# Tuning a nanobody against a gliding motility-associated protein

The target is a gliding motility-associated C-terminal domain-containing protein from Cytophagales, possibly just one domain of it.

Target sequence: MTVNGDNINDTWYIKNIEYYPNCRIQVFTRWGNKVYESTGYNEPWNGTYNGKPLPMAAYYYIIDLGMNEKPVSGSITLIK

Starting nanobody: EVQLVESGGGLVQAGGSLRLSCVASGITFSFLYGAWYRQPPGNERDWVATILADVTYYADSVKGRFTVSRDNAKNTLYLQMNSLEPEDTATYYCWDEEADIWGQGTLVTVSS

The predicted pose of the binder on its target:
Amino acid sequence: MTVNGDNINDTWYIKNIEYYPNCRIQVFTRWGNKVYESTGYNEPWNGTYNGKPLPMAAYYYIIDLGMNEKPVSGSITLIK
Amino acid sequence: EVQLVESGGGLVQAGGSLRLSCVASGITFSFLYGAWYRQPPGNERDWVATILADVTYYADSVKGRFTVSRDNAKNTLYLQMNSLEPEDTATYYCWDEEADIWGQGTLVTVSS
């Protein structure tokens, strides 16, 4: 799952996430600060925090699909 | 070079506790992403616990008994194991997802 775009209105696409309405999604900076969280993916993340664009950097996510298995994790790079 | 070194394994009676440590060396980094796995004798490596920032997840078999944590000042990932059962006998490995490396493992034996 990746997000790439040339503007702040692009949203993070997560393939097949619509099948997991009870999922828990959290995104963090490399220093551990949470910049996005959601139950379900009804309001997709567009790379902002508190209405402001986040800096271009790598961000780290963890997705609990609600399956009592290892959560899905990885990184996403915001670029211009 | 980056190394992960596990320690704290040993022989313990059922119902007992152990605290495992995983120290990273070779570079300074945070354990933003860290995980513990275990490999029981004659079996494949199984996921035990994951930590990202302050968020933790556990396999069902260890929930309520095991706690993962980290100390970034010491570049160390911990696994506190309580109420140990013979089924917890395994070689325990830490894993750093960002560097995609494993430690050498530490053996935990739980006697009945």
């Amino acid at each position: 799952m990746t997000v790439n775009g040339d503007n702040i209105n692009d949203t993070w696409y997560i393939k097949n996430i619509e099948y997991y309405p009870n999922c828990r999604i959290q995104v963090f900076t490399r220093w551990g600060n949470k910049v996005y969280e959601s139950t379900g993916y009804n309001e997709p993340w567009n790379g902002t925090y508190n209405g402001k664009p986040l800096p271009m950097a790598a961000y780290y996510y963890i997705i609990d699909l609600g399956m009592n298995e290892k959560p899905v994790s990885g990184s996403i790079t915001l670029i211009k | 070079e980056v190394q992960l070194v596990e320690s704290g394994g040993g022989l313990v009676q059922a119902g007992g506790s152990l605290r495992l440590s995983c120290v990273a060396s070779g570079i300074t980094f945070s354990f933003l992403y860290g995980a513990w796995y275990r490999q029981p004798p004659g079996n494949e490596r199984d996921w035990v616990a994951t930590i990202l920032a302050d968020v933790t997840y556990y396999a069902d078999s260890v929930k309520g008994r095991f706690t993962v944590s980290r100390d970034n000042a010491k570049n160390t990932l911990y696994l506190q194991m309580n109420s140990l059962e013979p089924e917890d006998t395994a070689t325990y490995y830490c894993w750093d997802e960002e560097a995609d490396i494993w430690g050498q493992g530490t053996l935990v034996t739980v006697s009945s």

The site combines target strands, which carry F28, Y60, I62 and S73, with loops bearing R30, W31, K70 and P71. Numbering runs sequentially along each chain, and every swap is in the binder. All structures and outcomes here are computed predictions, not measurements.

## 1. S30G

With S30G in CDR1, the binder is predicted to rank above the starting design. Neither serine nor glycine holds a steady target contact, and binder Y33 loses its contacts with target Y60 and the Y61 backbone. The contacts do not explain the gain. This mutant becomes the running best.

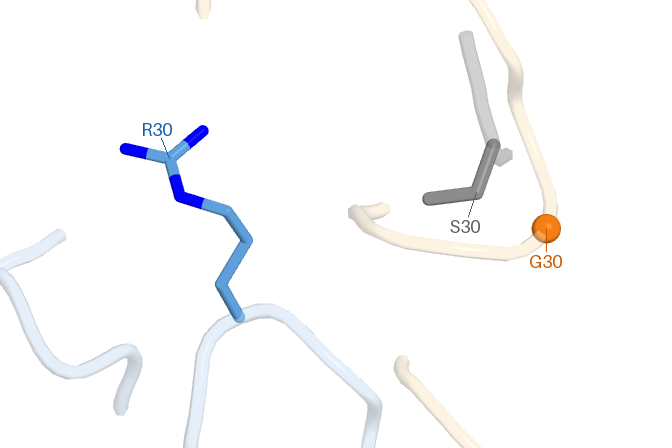
S30G near target R30, with the old side chain gray, the new one orange and target residues blue. In every panel, a dashed line is a polar contact in that particular model; the text counts only contacts that most of the models share.

## 2. L32I and A99R

The complex bearing L32I in CDR1 and A99R in CDR3 is predicted to be tighter than with the running best. Isoleucine keeps leucine's packing on target Y60 and adds target R30, while binder Y33 regains Y60. Alanine had no steady contact; arginine sits near target R30, a normally unfavorable pairing of like charges. Neither swap can be credited alone, and both carry forward.

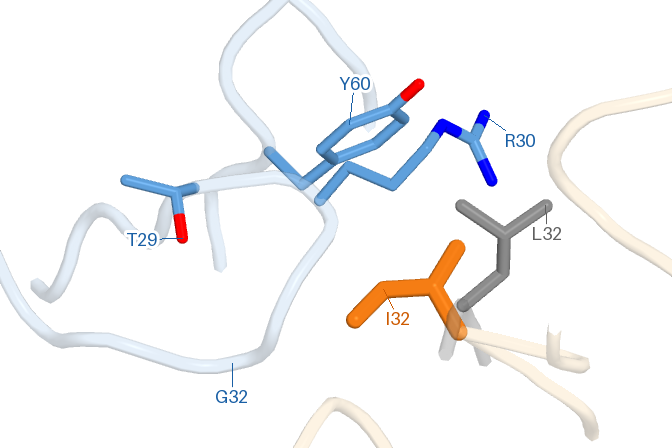
L32I beside target R30 and Y60.

## 3. F29K

F29K, in CDR1, is classed as affinity-neutral in the prediction. Lysine packs on target R30 as phenylalanine did and adds a backbone hydrogen bond to it. Its long aliphatic stem may substitute for the ring. The running best stays.

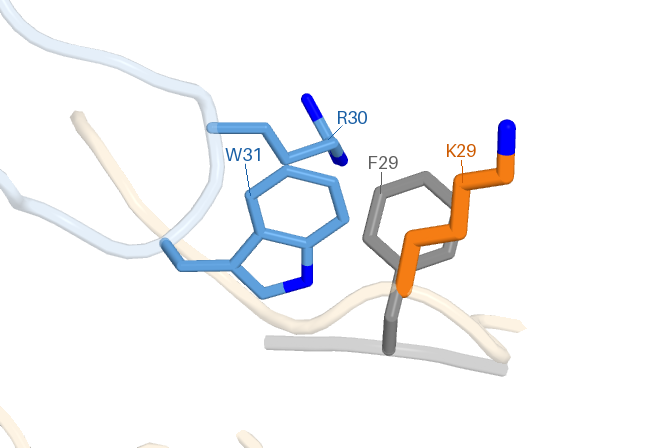
F29K beside target R30 and W31.

## 4. E97W and E98W

With E97W and E98W in CDR3, the binder is predicted to rank far below the running best. E97 had a salt bridge to target K70 and a hydrogen bond to S73; E98 had a salt bridge to target R30 and a hydrogen bond to Y60.

The binder now adopts a different pose, with W97 against target F28, R30, W31 and G32, and W98 against target I62 and P71. Two bulky rings probably cannot replace that polar network. Both are dropped.

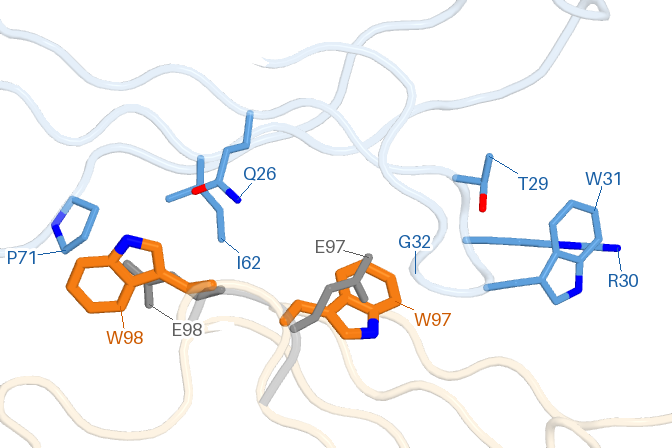
E97W and E98W with target R30, W31, I62 and P71, the old binder laid onto the new pose.

## 5. V55S

The complex bearing V55S in CDR2 is predicted to be far looser than with the running best. Valine lay against target F28. Serine instead hydrogen-bonds to target Q26, as does binder Y57, while binder T50 leaves target P71. The new bonds seem a poor trade for nonpolar packing on an aromatic ring, and valine stays.

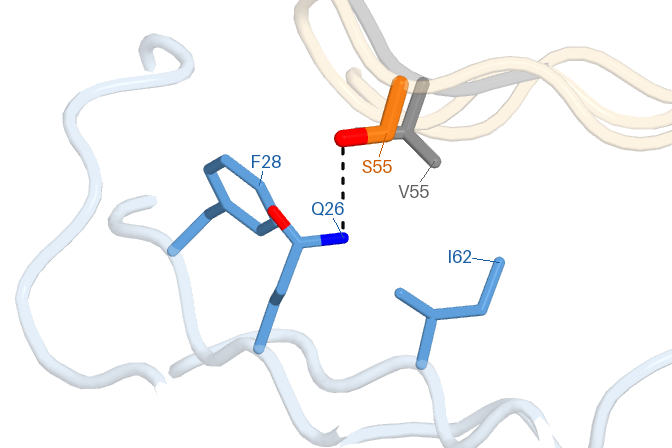
V55S among target Q26, F28 and I62.

## 6. Y33L

Y33L, in CDR1, is predicted to enhance affinity. Tyrosine touched target Y60, S73 and G74 and hydrogen-bonded to the G74 backbone. Leucine keeps only the packing on S73 and G74. Fewer contacts can accompany a better design: perhaps a smaller nonpolar side chain settles more easily against this strand. The mutant becomes the running best.

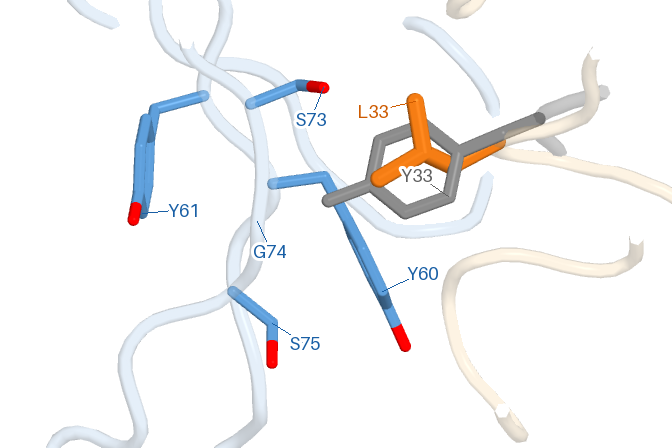
Y33L beside target Y60, S73 and G74.

## 7. R99S

With R99S in CDR3, the binder is predicted to rank alongside the running best. Serine makes no steady contact and removes the positive charge near target R30. However, binder E97 loses its bonds to target K70 and S73, and binder E98 its bond to target Y60. These effects may cancel. Arginine is kept, though it looks dispensable.

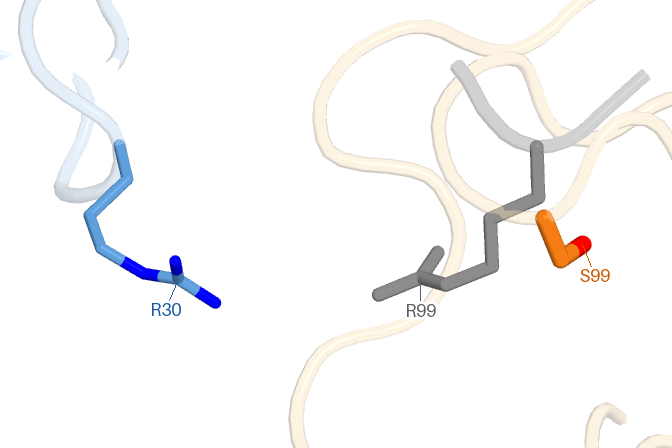
R99S near target R30.

## 8. F29K

The complex bearing F29K, now alongside L33, is predicted to be about as tight as with the running best. This time lysine only grazes target W31, whereas phenylalanine rested on target R30. That particular contact therefore seems to matter little. The swap is not kept.

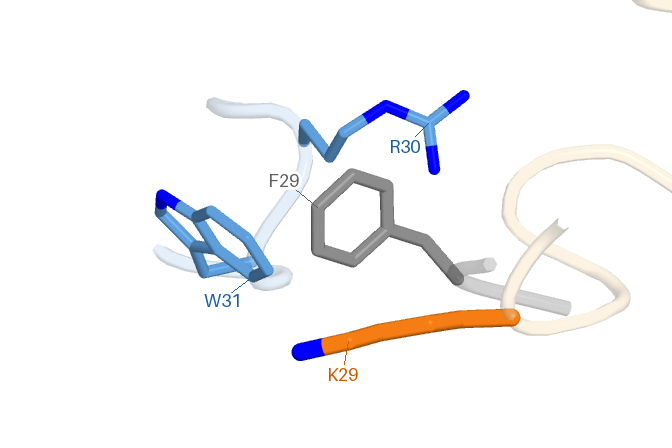
F29K near target R30 and W31.

## 9. F29W and Y57F

F29W in CDR1 with Y57F in CDR2 is predicted to reduce affinity sharply. Tryptophan still meets target R30, and phenylalanine keeps tyrosine's packing on target I62, D64 and P71. The contacts leave the drop unexplained. The added bulk or the missing hydroxyl could be responsible, and neither swap is kept.

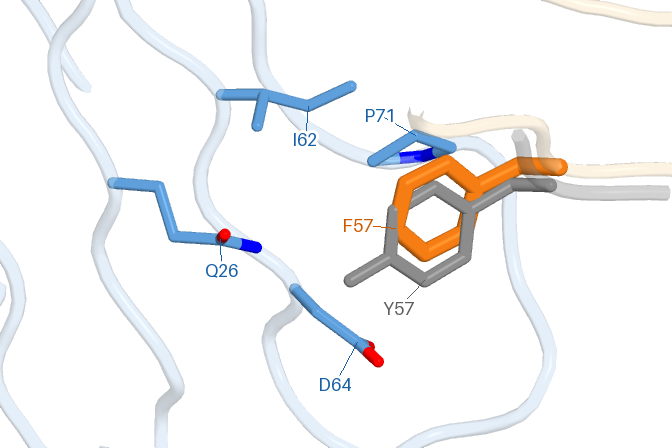
Y57F beside target I62, D64 and P71.

## 10. I32L

With I32L, a reversion in CDR1, the binder is predicted to rank level with the running best. In this comparison isoleucine contacts target Y60, while leucine reaches both Y60 and R30. Either branched hydrophobic side chain appears to suit the spot. Isoleucine stays.

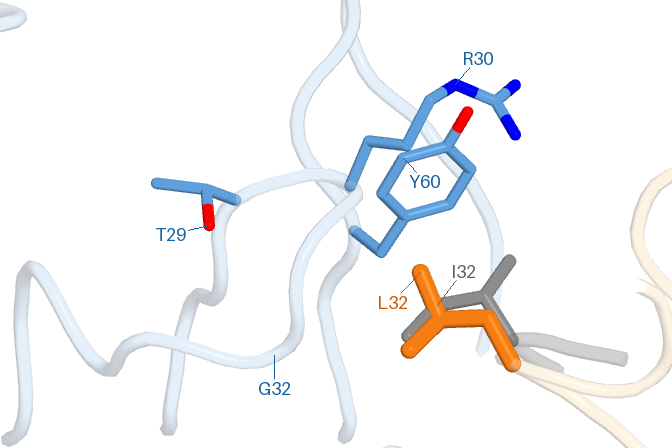
I32L next to target R30 and Y60.

## 11. V55T and E98D

The complex bearing V55T in CDR2 and E98D in CDR3 is predicted to be looser than with the running best. Aspartate preserves glutamate's salt bridge to target R30 and its hydrogen bond and packing with target Y60. Threonine merely brushes target Q26 and F28, losing valine's firm contact with the ring. This echoes V55S and points toward position 55, although the shorter acid may contribute. Both are dropped.

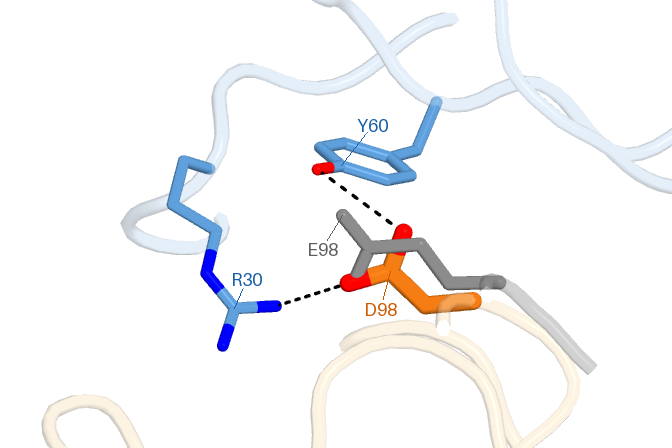
E98D with target R30 and Y60.

## 12. F29M and E97Q

F29M in CDR1 with E97Q in CDR3 is classed as affinity-enhancing in the prediction. Flexible methionine extends phenylalanine's packing from target R30 to W31 and adds a backbone hydrogen bond to R30. Glutamine gives up the salt bridge to target K70 but hydrogen-bonds to both the side chain and backbone of target S73. Its amide can donate hydrogen bonds, which a carboxylate cannot.

Elsewhere, binder G30 gains a backbone bond to target R30, binder Y37 trades packing on target K70 for a hydrogen bond, and binder K63 bonds to target N68. The swaps cannot be credited separately, and together they form the new running best.

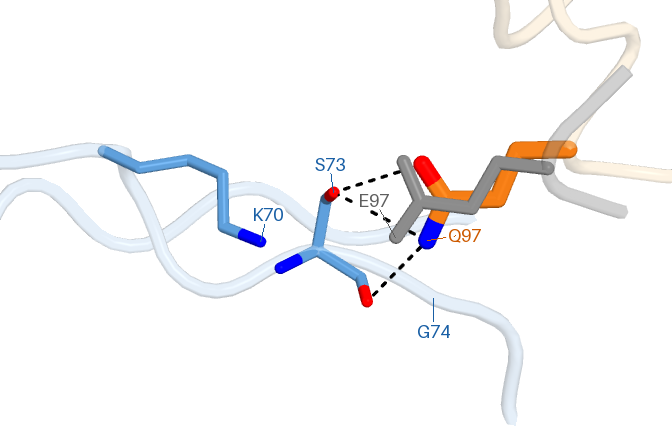
E97Q beside target K70, S73 and G74.

## 13. Y57R and E98R

With Y57R in CDR2 and E98R in CDR3, the binder is predicted to rank far below the running best. R57 forms a salt bridge to target D64 and retains P71, but loses tyrosine's packing on I62 and D64. R98 keeps target Y60 but forfeits the salt bridge to target R30. The recently gained bonds from binder G30 and K63 also disappear. Lost aromatic packing and charge reversal are both plausible causes, and neither swap survives.

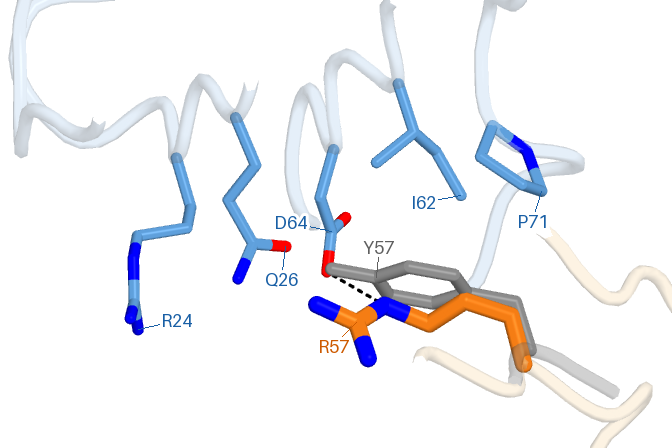
Y57R among target I62, D64 and P71.

## 14. F31Q and Q97L

The complex bearing F31Q in CDR1 and Q97L in CDR3 is predicted to be far looser than with the running best. F31 only skimmed target R30, while Q97 made hydrogen bonds to target S73 that leucine's side chain cannot form. The mutant cannot be placed reliably on the target, so its contacts are unknown. It is set aside.

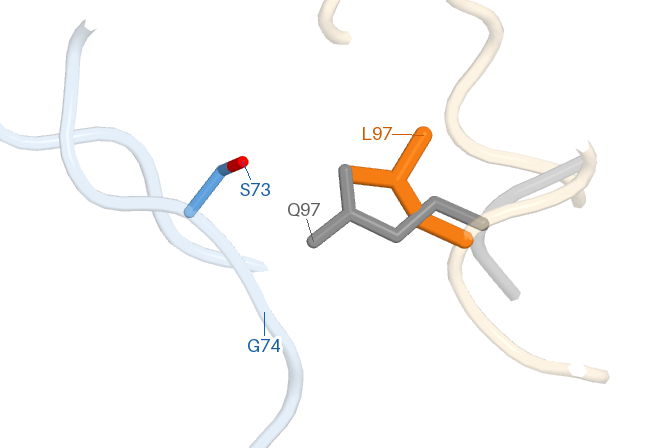
Q97L near target S73 and G74, with the mutant laid onto the earlier design's pose.

## 15. Q97V

Q97V, in CDR3, is predicted to reduce affinity. Valine hardly reaches target S73 and loses glutamine's hydrogen bonds there, while binder G30 and E98 each lose a contact with target R30. This single swap suggests that position 97 needs reach and a polar tip. Glutamine stays.

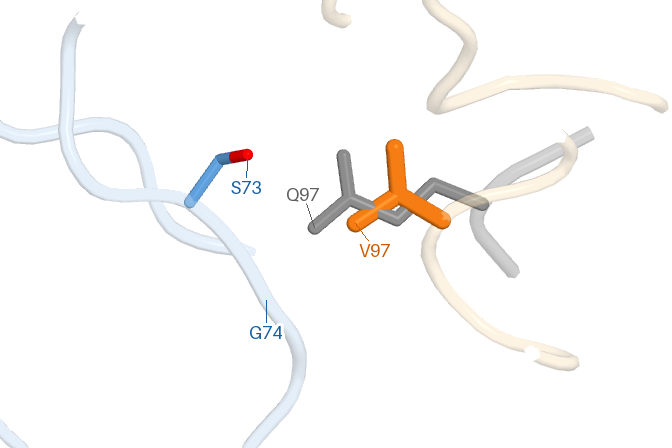
Q97V beside target S73 and G74.

## 16. G30N

With G30N in CDR1, the binder is predicted to rank alongside the running best. Asparagine keeps glycine's backbone bond to target R30, adds bonds to that residue's backbone and side chain, and leans on target W31. Binder E98 loses its packing on R30. The extra bonds may only repay the cost of shedding water. Glycine is retained.

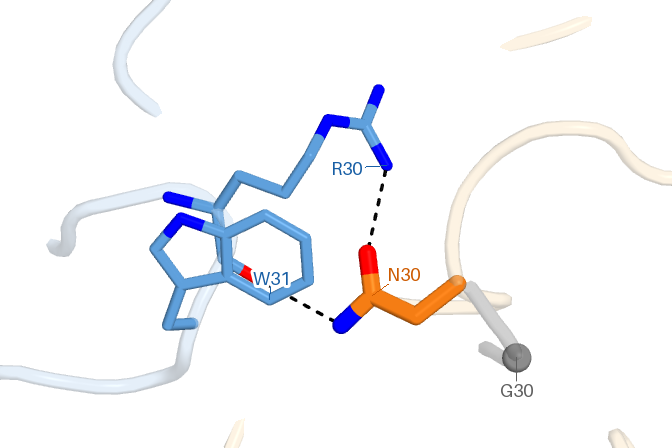
G30N beside target R30 and W31.

## 17. F31Y and T50N

The complex bearing F31Y in CDR1 and T50N in CDR2 is predicted to be far looser than with the running best. Tyrosine loses phenylalanine's faint touch on target R30, while asparagine packs on target P71 as threonine did. Binder G30 and E98 each lose a contact with R30, but Q97V shows those same losses with a smaller penalty, so the explanation is incomplete. Both swaps are dropped.

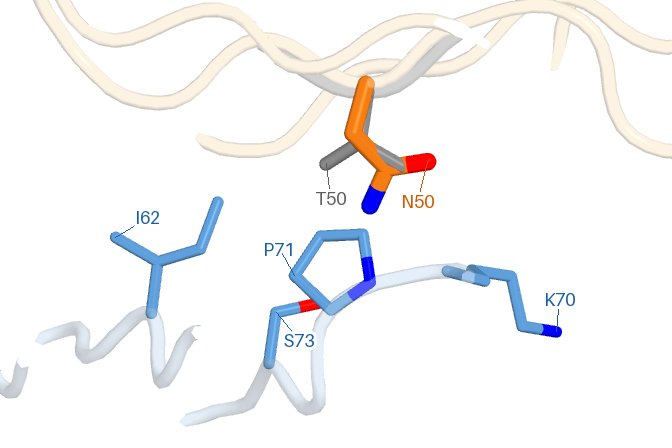
T50N among target I62, K70, P71 and S73.

## What this target wants

The overall best is mutant 12, carrying F29M, S30G, L32I, Y33L, E97Q and A99R. It is predicted to bind far better than the start, with a confidently modelled interface.

Final sequence: EVQLVESGGGLVQAGGSLRLSCVASGITMGFILGAWYRQPPGNERDWVATILADVTYYADSVKGRFTVSRDNAKNTLYLQMNSLEPEDTATYYCWDQERDIWGQGTLVTVSS

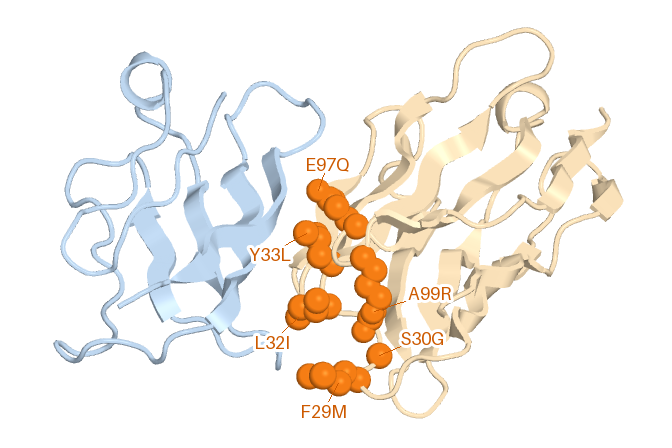
The final complex, with the target pale blue, the binder pale orange and side chains that differ from the start as orange spheres.

The predictions favor a nonpolar CDR2 face: binder L52, A53 and V55 cover target F28, while Y57 lies across target I62, D64 and P71. Framework W47 also packs on target P71, though it is never varied.

In CDR1, they favor leucine over tyrosine at 33, against target S73 and G74, and accept isoleucine or leucine at 32, against target Y60. Near target R30, methionine, phenylalanine or lysine suits binder position 29, and glycine or asparagine suits position 30.

In CDR3, they favor a long polar residue at 97 to bond with target S73, and an acid at 98 to engage target R30 and Y60.

They disfavor small polar residues at 55, hydrophobic residues at 97, and tryptophan or arginine at 98, though the evidence at 98 comes only from paired swaps. Binder F31, T50 and Y57 are likewise safest left alone, since every pair that alters one fares far worse in the predictions.